Designing a minibinder for a fungal Arf-GAP domain-containing protein

The binder covers a surface of a fungal Arf-GAP domain-containing protein where helices, strands and loops meet. This surface presents a tryptophan, two methionines and an isoleucine among charged and polar side chains.

The target sequence is: MSINKIATERNQRTLLELVAQPGNDVCADCKSRNPRWASYSLGIFICMNCASIHRKMGTHISKVKSLTMDTWSKEQVEVMKSTGNVKSNAHFNPDETKHPPPTNMIDQERDSDLEKFIRLAYTPRSQIPV

The starting binder, with 78 residues and two helices, is: NSRRRRYYRRKFRELLPFVLDHARERRQEEREEEREENGGGNEEEQEEEEEEQEEEDDEEAYAYVVEQMIEMIRQDAA

Every structure and outcome here comes from computational prediction, and none has been confirmed by experiment. Each mutant is made from the current lead, initially the starting binder, and its replacements are kept only if it becomes the new lead.

Problem: What does p.Gly40Glu do in the binder's connecting loop?

Solution: The mutant scores about level with the current lead. Neither glycine nor glutamate keeps in contact with the target, so the added charge has no evident partner.

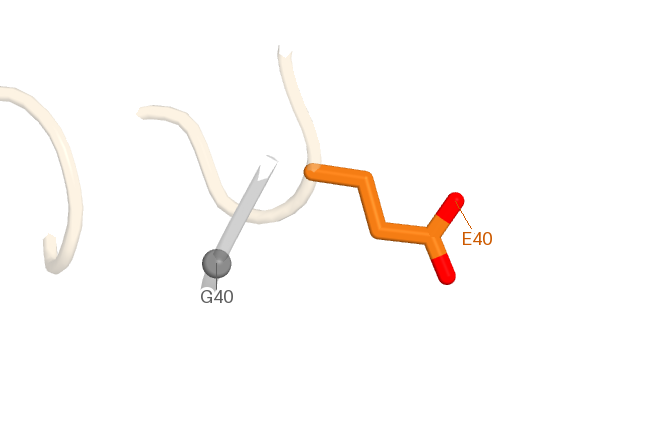
The site of p.Gly40Glu, old residue in gray and new in orange, with no target residue (otherwise blue) near enough to draw. Throughout, dashed lines are the polar contacts of just the one model drawn; the discussion ignores those that don't recur across predictions.

Problem: How does p.Leu15Gln fare in the first helix?

Solution: It is a far poorer predicted binder. Leu15 rests against target Met48, and glutamine keeps that contact while adding a hydrogen bond to target Asn49. The bond probably cannot repay the cost of burying a polar amide beside methionine.

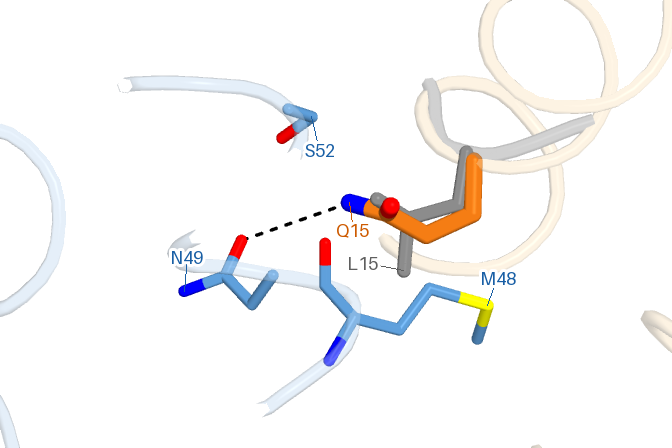
p.Leu15Gln with target Met48, Asn49 and Ser52.

Problem: One turn along, what follows from p.Val19Ala?

Solution: Predicted binding is essentially unchanged. Valine lies against target Met69, whereas alanine only grazes target Met48. Binder Tyr64 loses its hydrogen bond to target Ser66, but new packing by binder Phe18, Glu60 and Tyr64 around the two methionines may compensate.

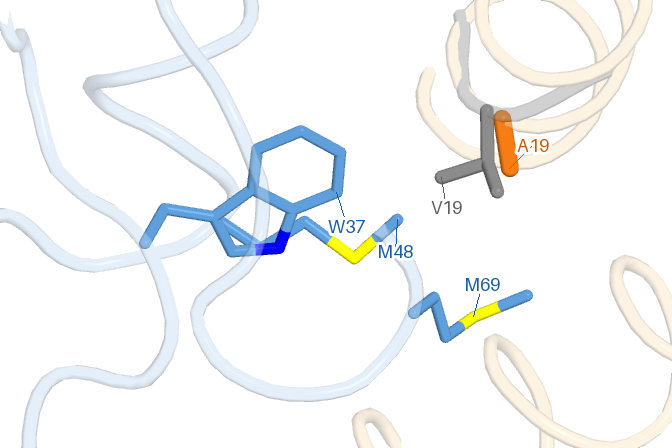
p.Val19Ala with target Trp37, Met48 and Met69.

Problem: What is the effect of p.Ala23Arg in the first helix?

Solution: This mutant is a better predicted binder and becomes the current lead. Alanine has no lasting contact, but arginine reaches a target loop, lying against Met69 and hydrogen bonding to its backbone. That reach appears to outweigh the lost salt bridge between binder Arg26 and target Asp70.

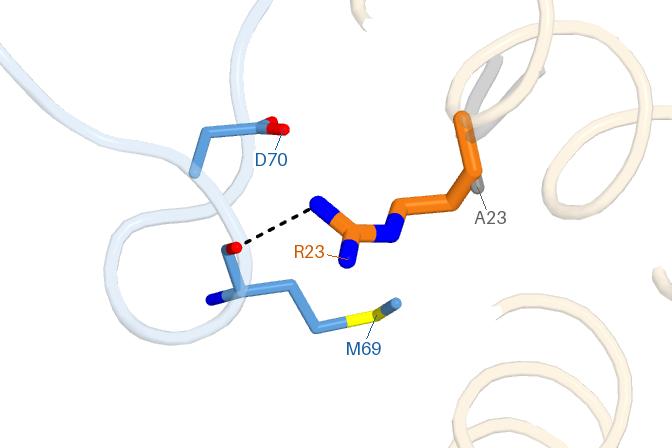
p.Ala23Arg with target Met69 and Asp70.

Problem: What happens when p.Tyr64His in the second helix joins p.Ala78Gln at the C-terminus?

Solution: The pair scores above the current lead, and both replacements are carried forward. The smaller histidine preserves tyrosine's hydrogen bond to target Trp37 and its packing against target Trp37 and Met69. Gln78 hydrogen bonds to target Arg33, which alanine only brushes. Binder Val19 also gains contact with target Trp37 and Met48, and binder His22 with target Val64. Either replacement, or both, could account for the gain.

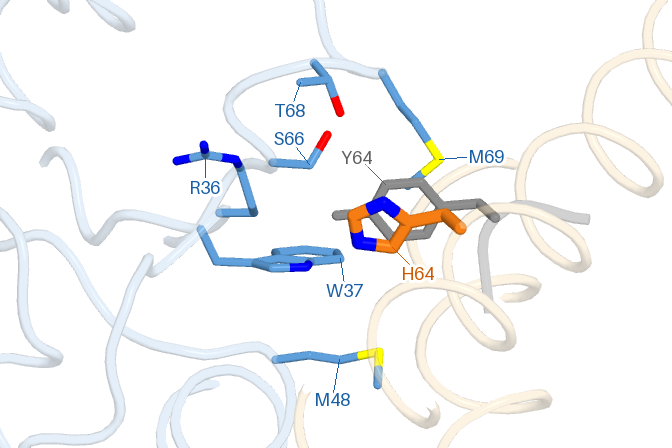
p.Tyr64His with target residues including Trp37, Ser66 and Met69.

Problem: How do p.Arg23Gln and p.Glu30Phe fare together in the first helix?

Solution: They score about the same as the current lead, which stays. In the lead, Arg23 grips target Met69 and now also forms a salt bridge with target Asp70, while Glu30 hydrogen bonds to target Thr71. The mutant gives up nearly all of this. However, binder Arg26 takes over the bonds to the Met69 backbone and Asp70, plausibly covering the loss.

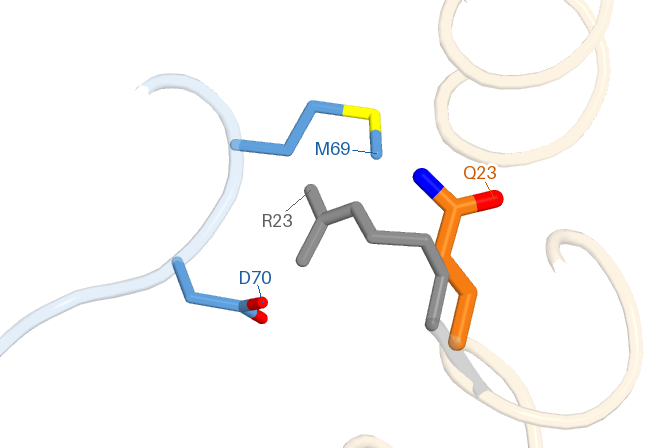
p.Arg23Gln with target Met69 and Asp70.

Problem: What does p.Tyr7Arg do early in the first helix?

Solution: The result is a poorer predicted binder. Tyrosine sits against target Ile106, Asp107 and Asp111 and hydrogen bonds to the last, while arginine retains only Ile106. Despite its acidic residues, this patch seems to suit a hydroxyl-bearing ring better than a flexible positive side chain.

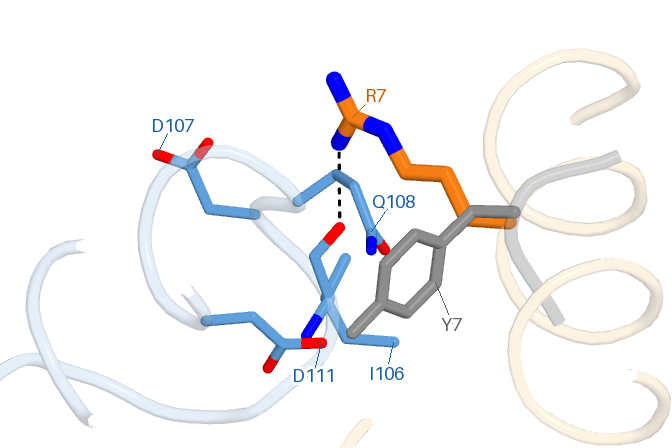
p.Tyr7Arg with target Ile106, Asp107, Gln108 and Asp111.

Problem: In the second helix, what comes of p.Glu60Phe?

Solution: It scores below the current lead. Glutamate leans on target Met69, which phenylalanine hardly reaches, and binder Val19 loses contact with target Met48. Aromatic rings often pair well with methionine, but this one may not fit the available geometry.

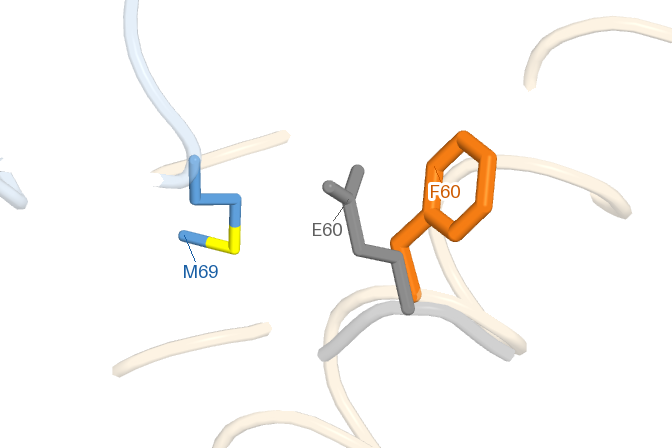
p.Glu60Phe with target Met69.

Problem: How does the charge reversal p.Glu30Lys fare?

Solution: There is no appreciable change in predicted binding. Glutamate's hydrogen bond to target Thr71 disappears and lysine finds no stable partner, suggesting that this bond contributes little.

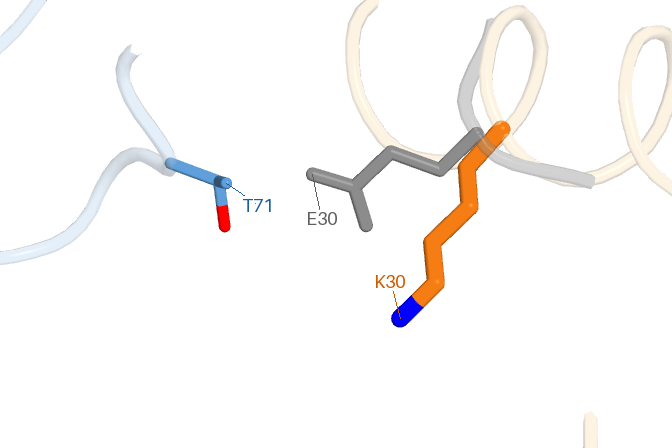
p.Glu30Lys with target Thr71.

Problem: What results from p.Lys11Tyr with p.His22Asn, both in the first helix?

Solution: This mutant scores far below the current lead. Lys11 hydrogen bonds to target Asn49 and forms a salt bridge with target Asp111; tyrosine trades both for contact with target Met48. His22 nestles against target Trp37, Val64 and Asp70, hydrogen bonding to the last; asparagine bonds only to the Val64 backbone. Binder Tyr7 also loses its bond to Asp111. Disrupted polar pairing is a likely cause, although the two replacements cannot be separated here.

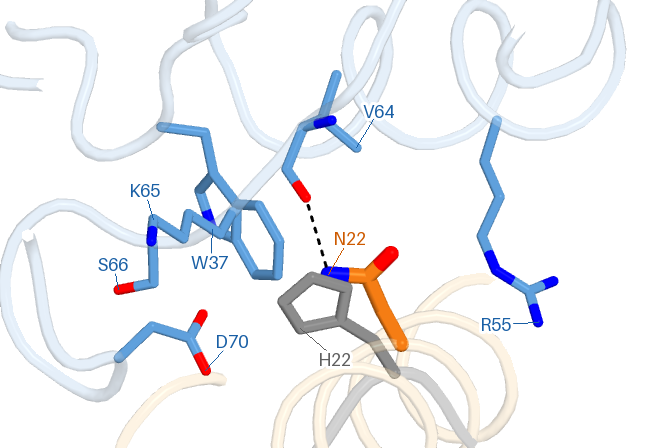
p.His22Asn with target residues including Trp37, Val64 and Asp70.

Problem: Near the N-terminus, what does p.Arg4Tyr do?

Solution: It is a comparable predicted binder. Arginine has no persistent contact in the current lead, whereas tyrosine meets target Ile106. Binder Tyr7 and Arg10 gain polar contacts with target Arg110 and Asp111, respectively. The contacts do not explain why these additions bring no benefit.

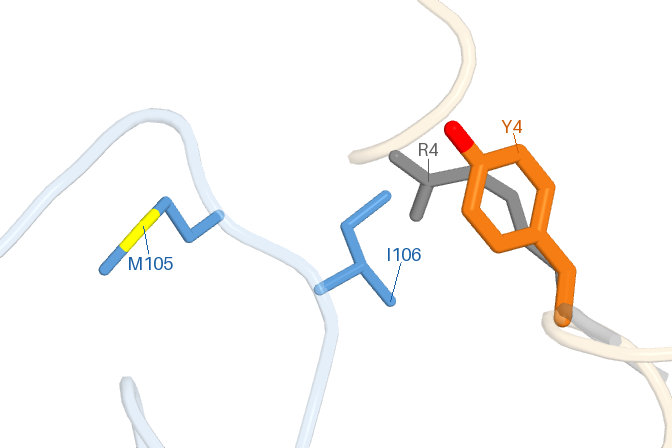
p.Arg4Tyr with target Met105 and Ile106.

Problem: How do p.Val65Tyr and p.Gln75Leu fare in the second helix?

Solution: Together they make a poorer predicted binder. Tyrosine, like valine, touches target Met48. Leucine keeps glutamine's packing against target Arg33, with a backbone hydrogen bond there, and adds target Asn34. Elsewhere, binder Arg23 and His64 lose their hydrogen bonds to target Met69 and Trp37, and binder Glu60 leaves that methionine. The larger ring may displace its neighbors, but neither replacement is tested alone.

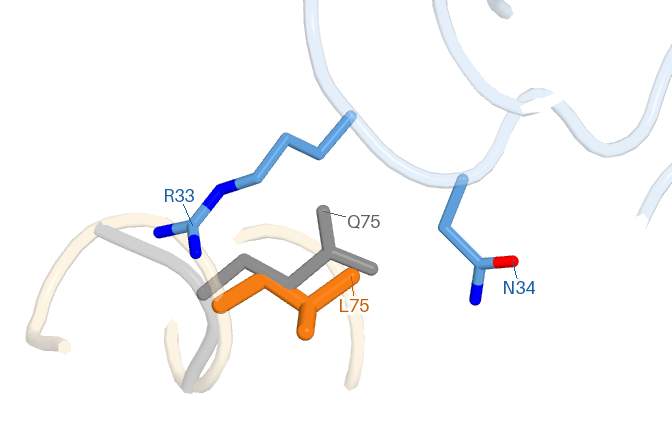
p.Gln75Leu with target Arg33 and Asn34, the old binder superimposed on the new pose.

Problem: What follows from p.Arg10Met in the first helix?

Solution: The mutant roughly matches the current lead. Methionine settles against target Gln108, which arginine only skims, but packing on this polar side chain apparently adds little.

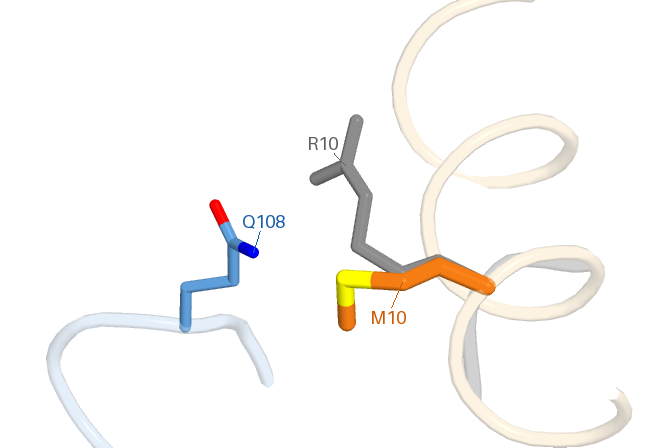
p.Arg10Met with target Gln108.

Problem: What happens when p.His22Asn is paired with p.Glu60Arg?

Solution: The pair scores on a par with the current lead. Here asparagine retains histidine's contact with target Trp37 and hydrogen bond to target Asp70. Arg60 merely grazes target Thr68 and Met69, giving up glutamate's packing, and binder His64 loses its bond to Trp37. This tolerance points toward p.Lys11Tyr as the main liability in the earlier pair, without proving it.

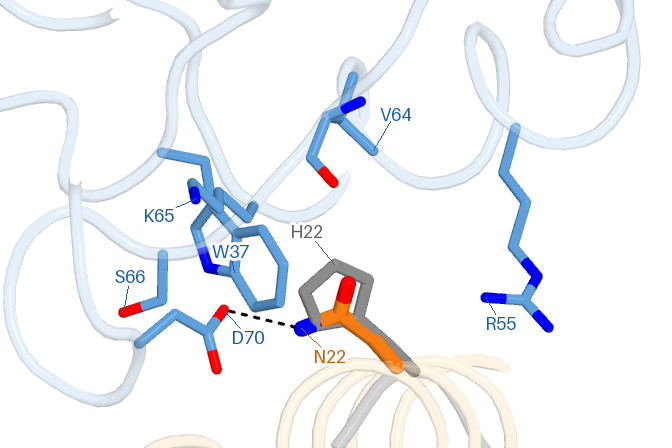
p.His22Asn with target residues including Trp37, Val64 and Asp70.

Problem: What is the combined effect of p.Arg23Ile and p.Gln75Lys?

Solution: The mutant is a much poorer predicted binder. Isoleucine still touches target Met69 but cannot make arginine's polar bonds, which binder Arg26 again takes over. Lysine keeps the hydrogen bond to the backbone of target Arg33 but loses the packing there. Binder Val19 also parts from target Trp37 and Met48. Since an earlier mutant tolerates losing Arg23, the cause may be isoleucine's branched shape, lysine's positive charge near Arg33, or both.

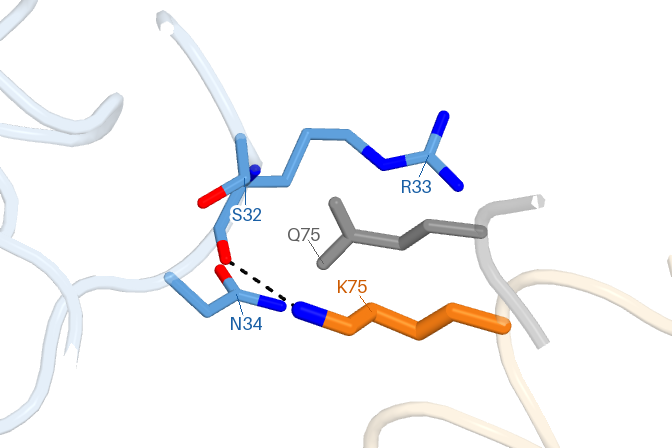
p.Gln75Lys with target Ser32, Arg33 and Asn34.

Problem: How does p.Val65Phe fare by itself?

Solution: It scores below the current lead. Contact with target Met48 persists, but binder Val19 and Glu60 lose packing on target Trp37 and Met69, respectively, and binder His64 loses its bond to Trp37. The resemblance to the mutant containing p.Val65Tyr suggests that an aromatic ring is too bulky here.

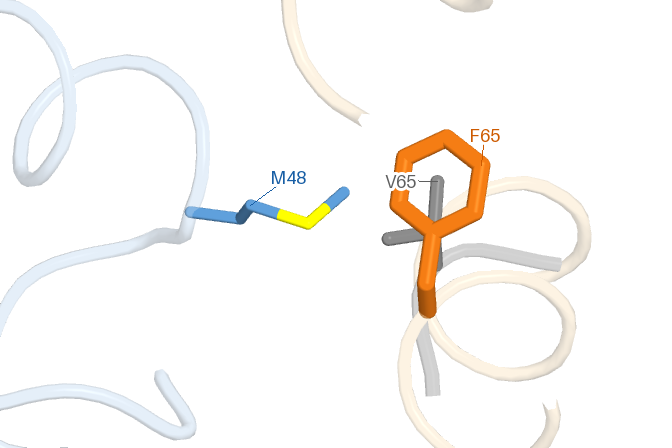
p.Val65Phe with target Met48.

Problem: What does p.Glu14Gly do in the first helix?

Solution: Predicted binding stays about the same. Neither residue holds a contact with the target, and glycine's tendency to loosen helices brings no evident penalty.

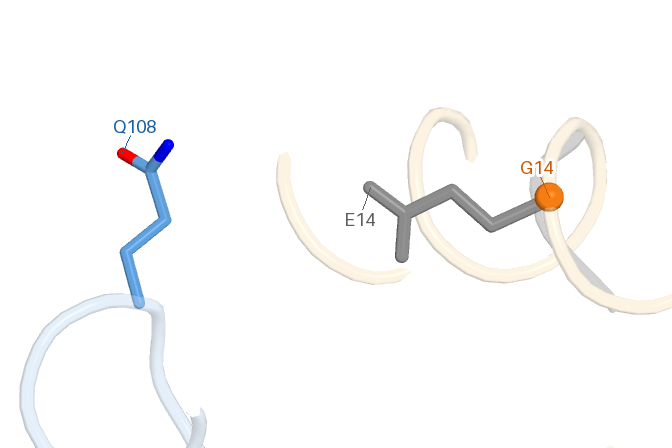
p.Glu14Gly with target Gln108.

The best design overall carries p.Ala23Arg, p.Tyr64His and p.Ala78Gln. It is a far better predicted binder than the starting design, and its interface is modelled with confidence.

Its sequence is: NSRRRRYYRRKFRELLPFVLDHRRERRQEEREEEREENGGGNEEEQEEEEEEQEEEDDEEAYAHVVEQMIEMIRQDAQ

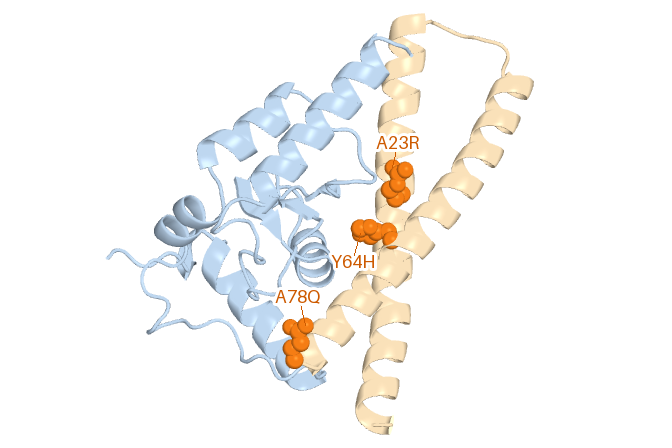
The whole final complex, with the target pale blue, the binder pale orange and the side chains that differ from the start as orange spheres.

The predictions favor a nonpolar center over target Trp37, Met48 and Met69. Binder position 15 calls for a hydrophobic side chain such as leucine, and position 65 for a compact one such as valine, while position 19 accepts valine or alanine. Binder Phe18 spans target Trp37, Ala51, Ser52 and Arg55, although no mutant tests it.

Around this center, the predictions favor well-placed polar groups: binder Tyr7 and probably Lys11 facing target Asp111, a hydrogen-bonding residue at binder position 22 facing target Asp70, and the long Arg23 reaching the backbone of target Met69. Binder His64 and Gln78 are favored as a pair, with Gln75 retained beside target Arg33. Binder positions 4, 10, 14, 30 and 40 tolerate the replacements tried.

The binder residues to avoid, on these predictions, are glutamine at 15, arginine at 7, phenylalanine at 60 and aromatic rings at 65, along with the pairs p.Lys11Tyr with p.His22Asn and p.Arg23Ile with p.Gln75Lys.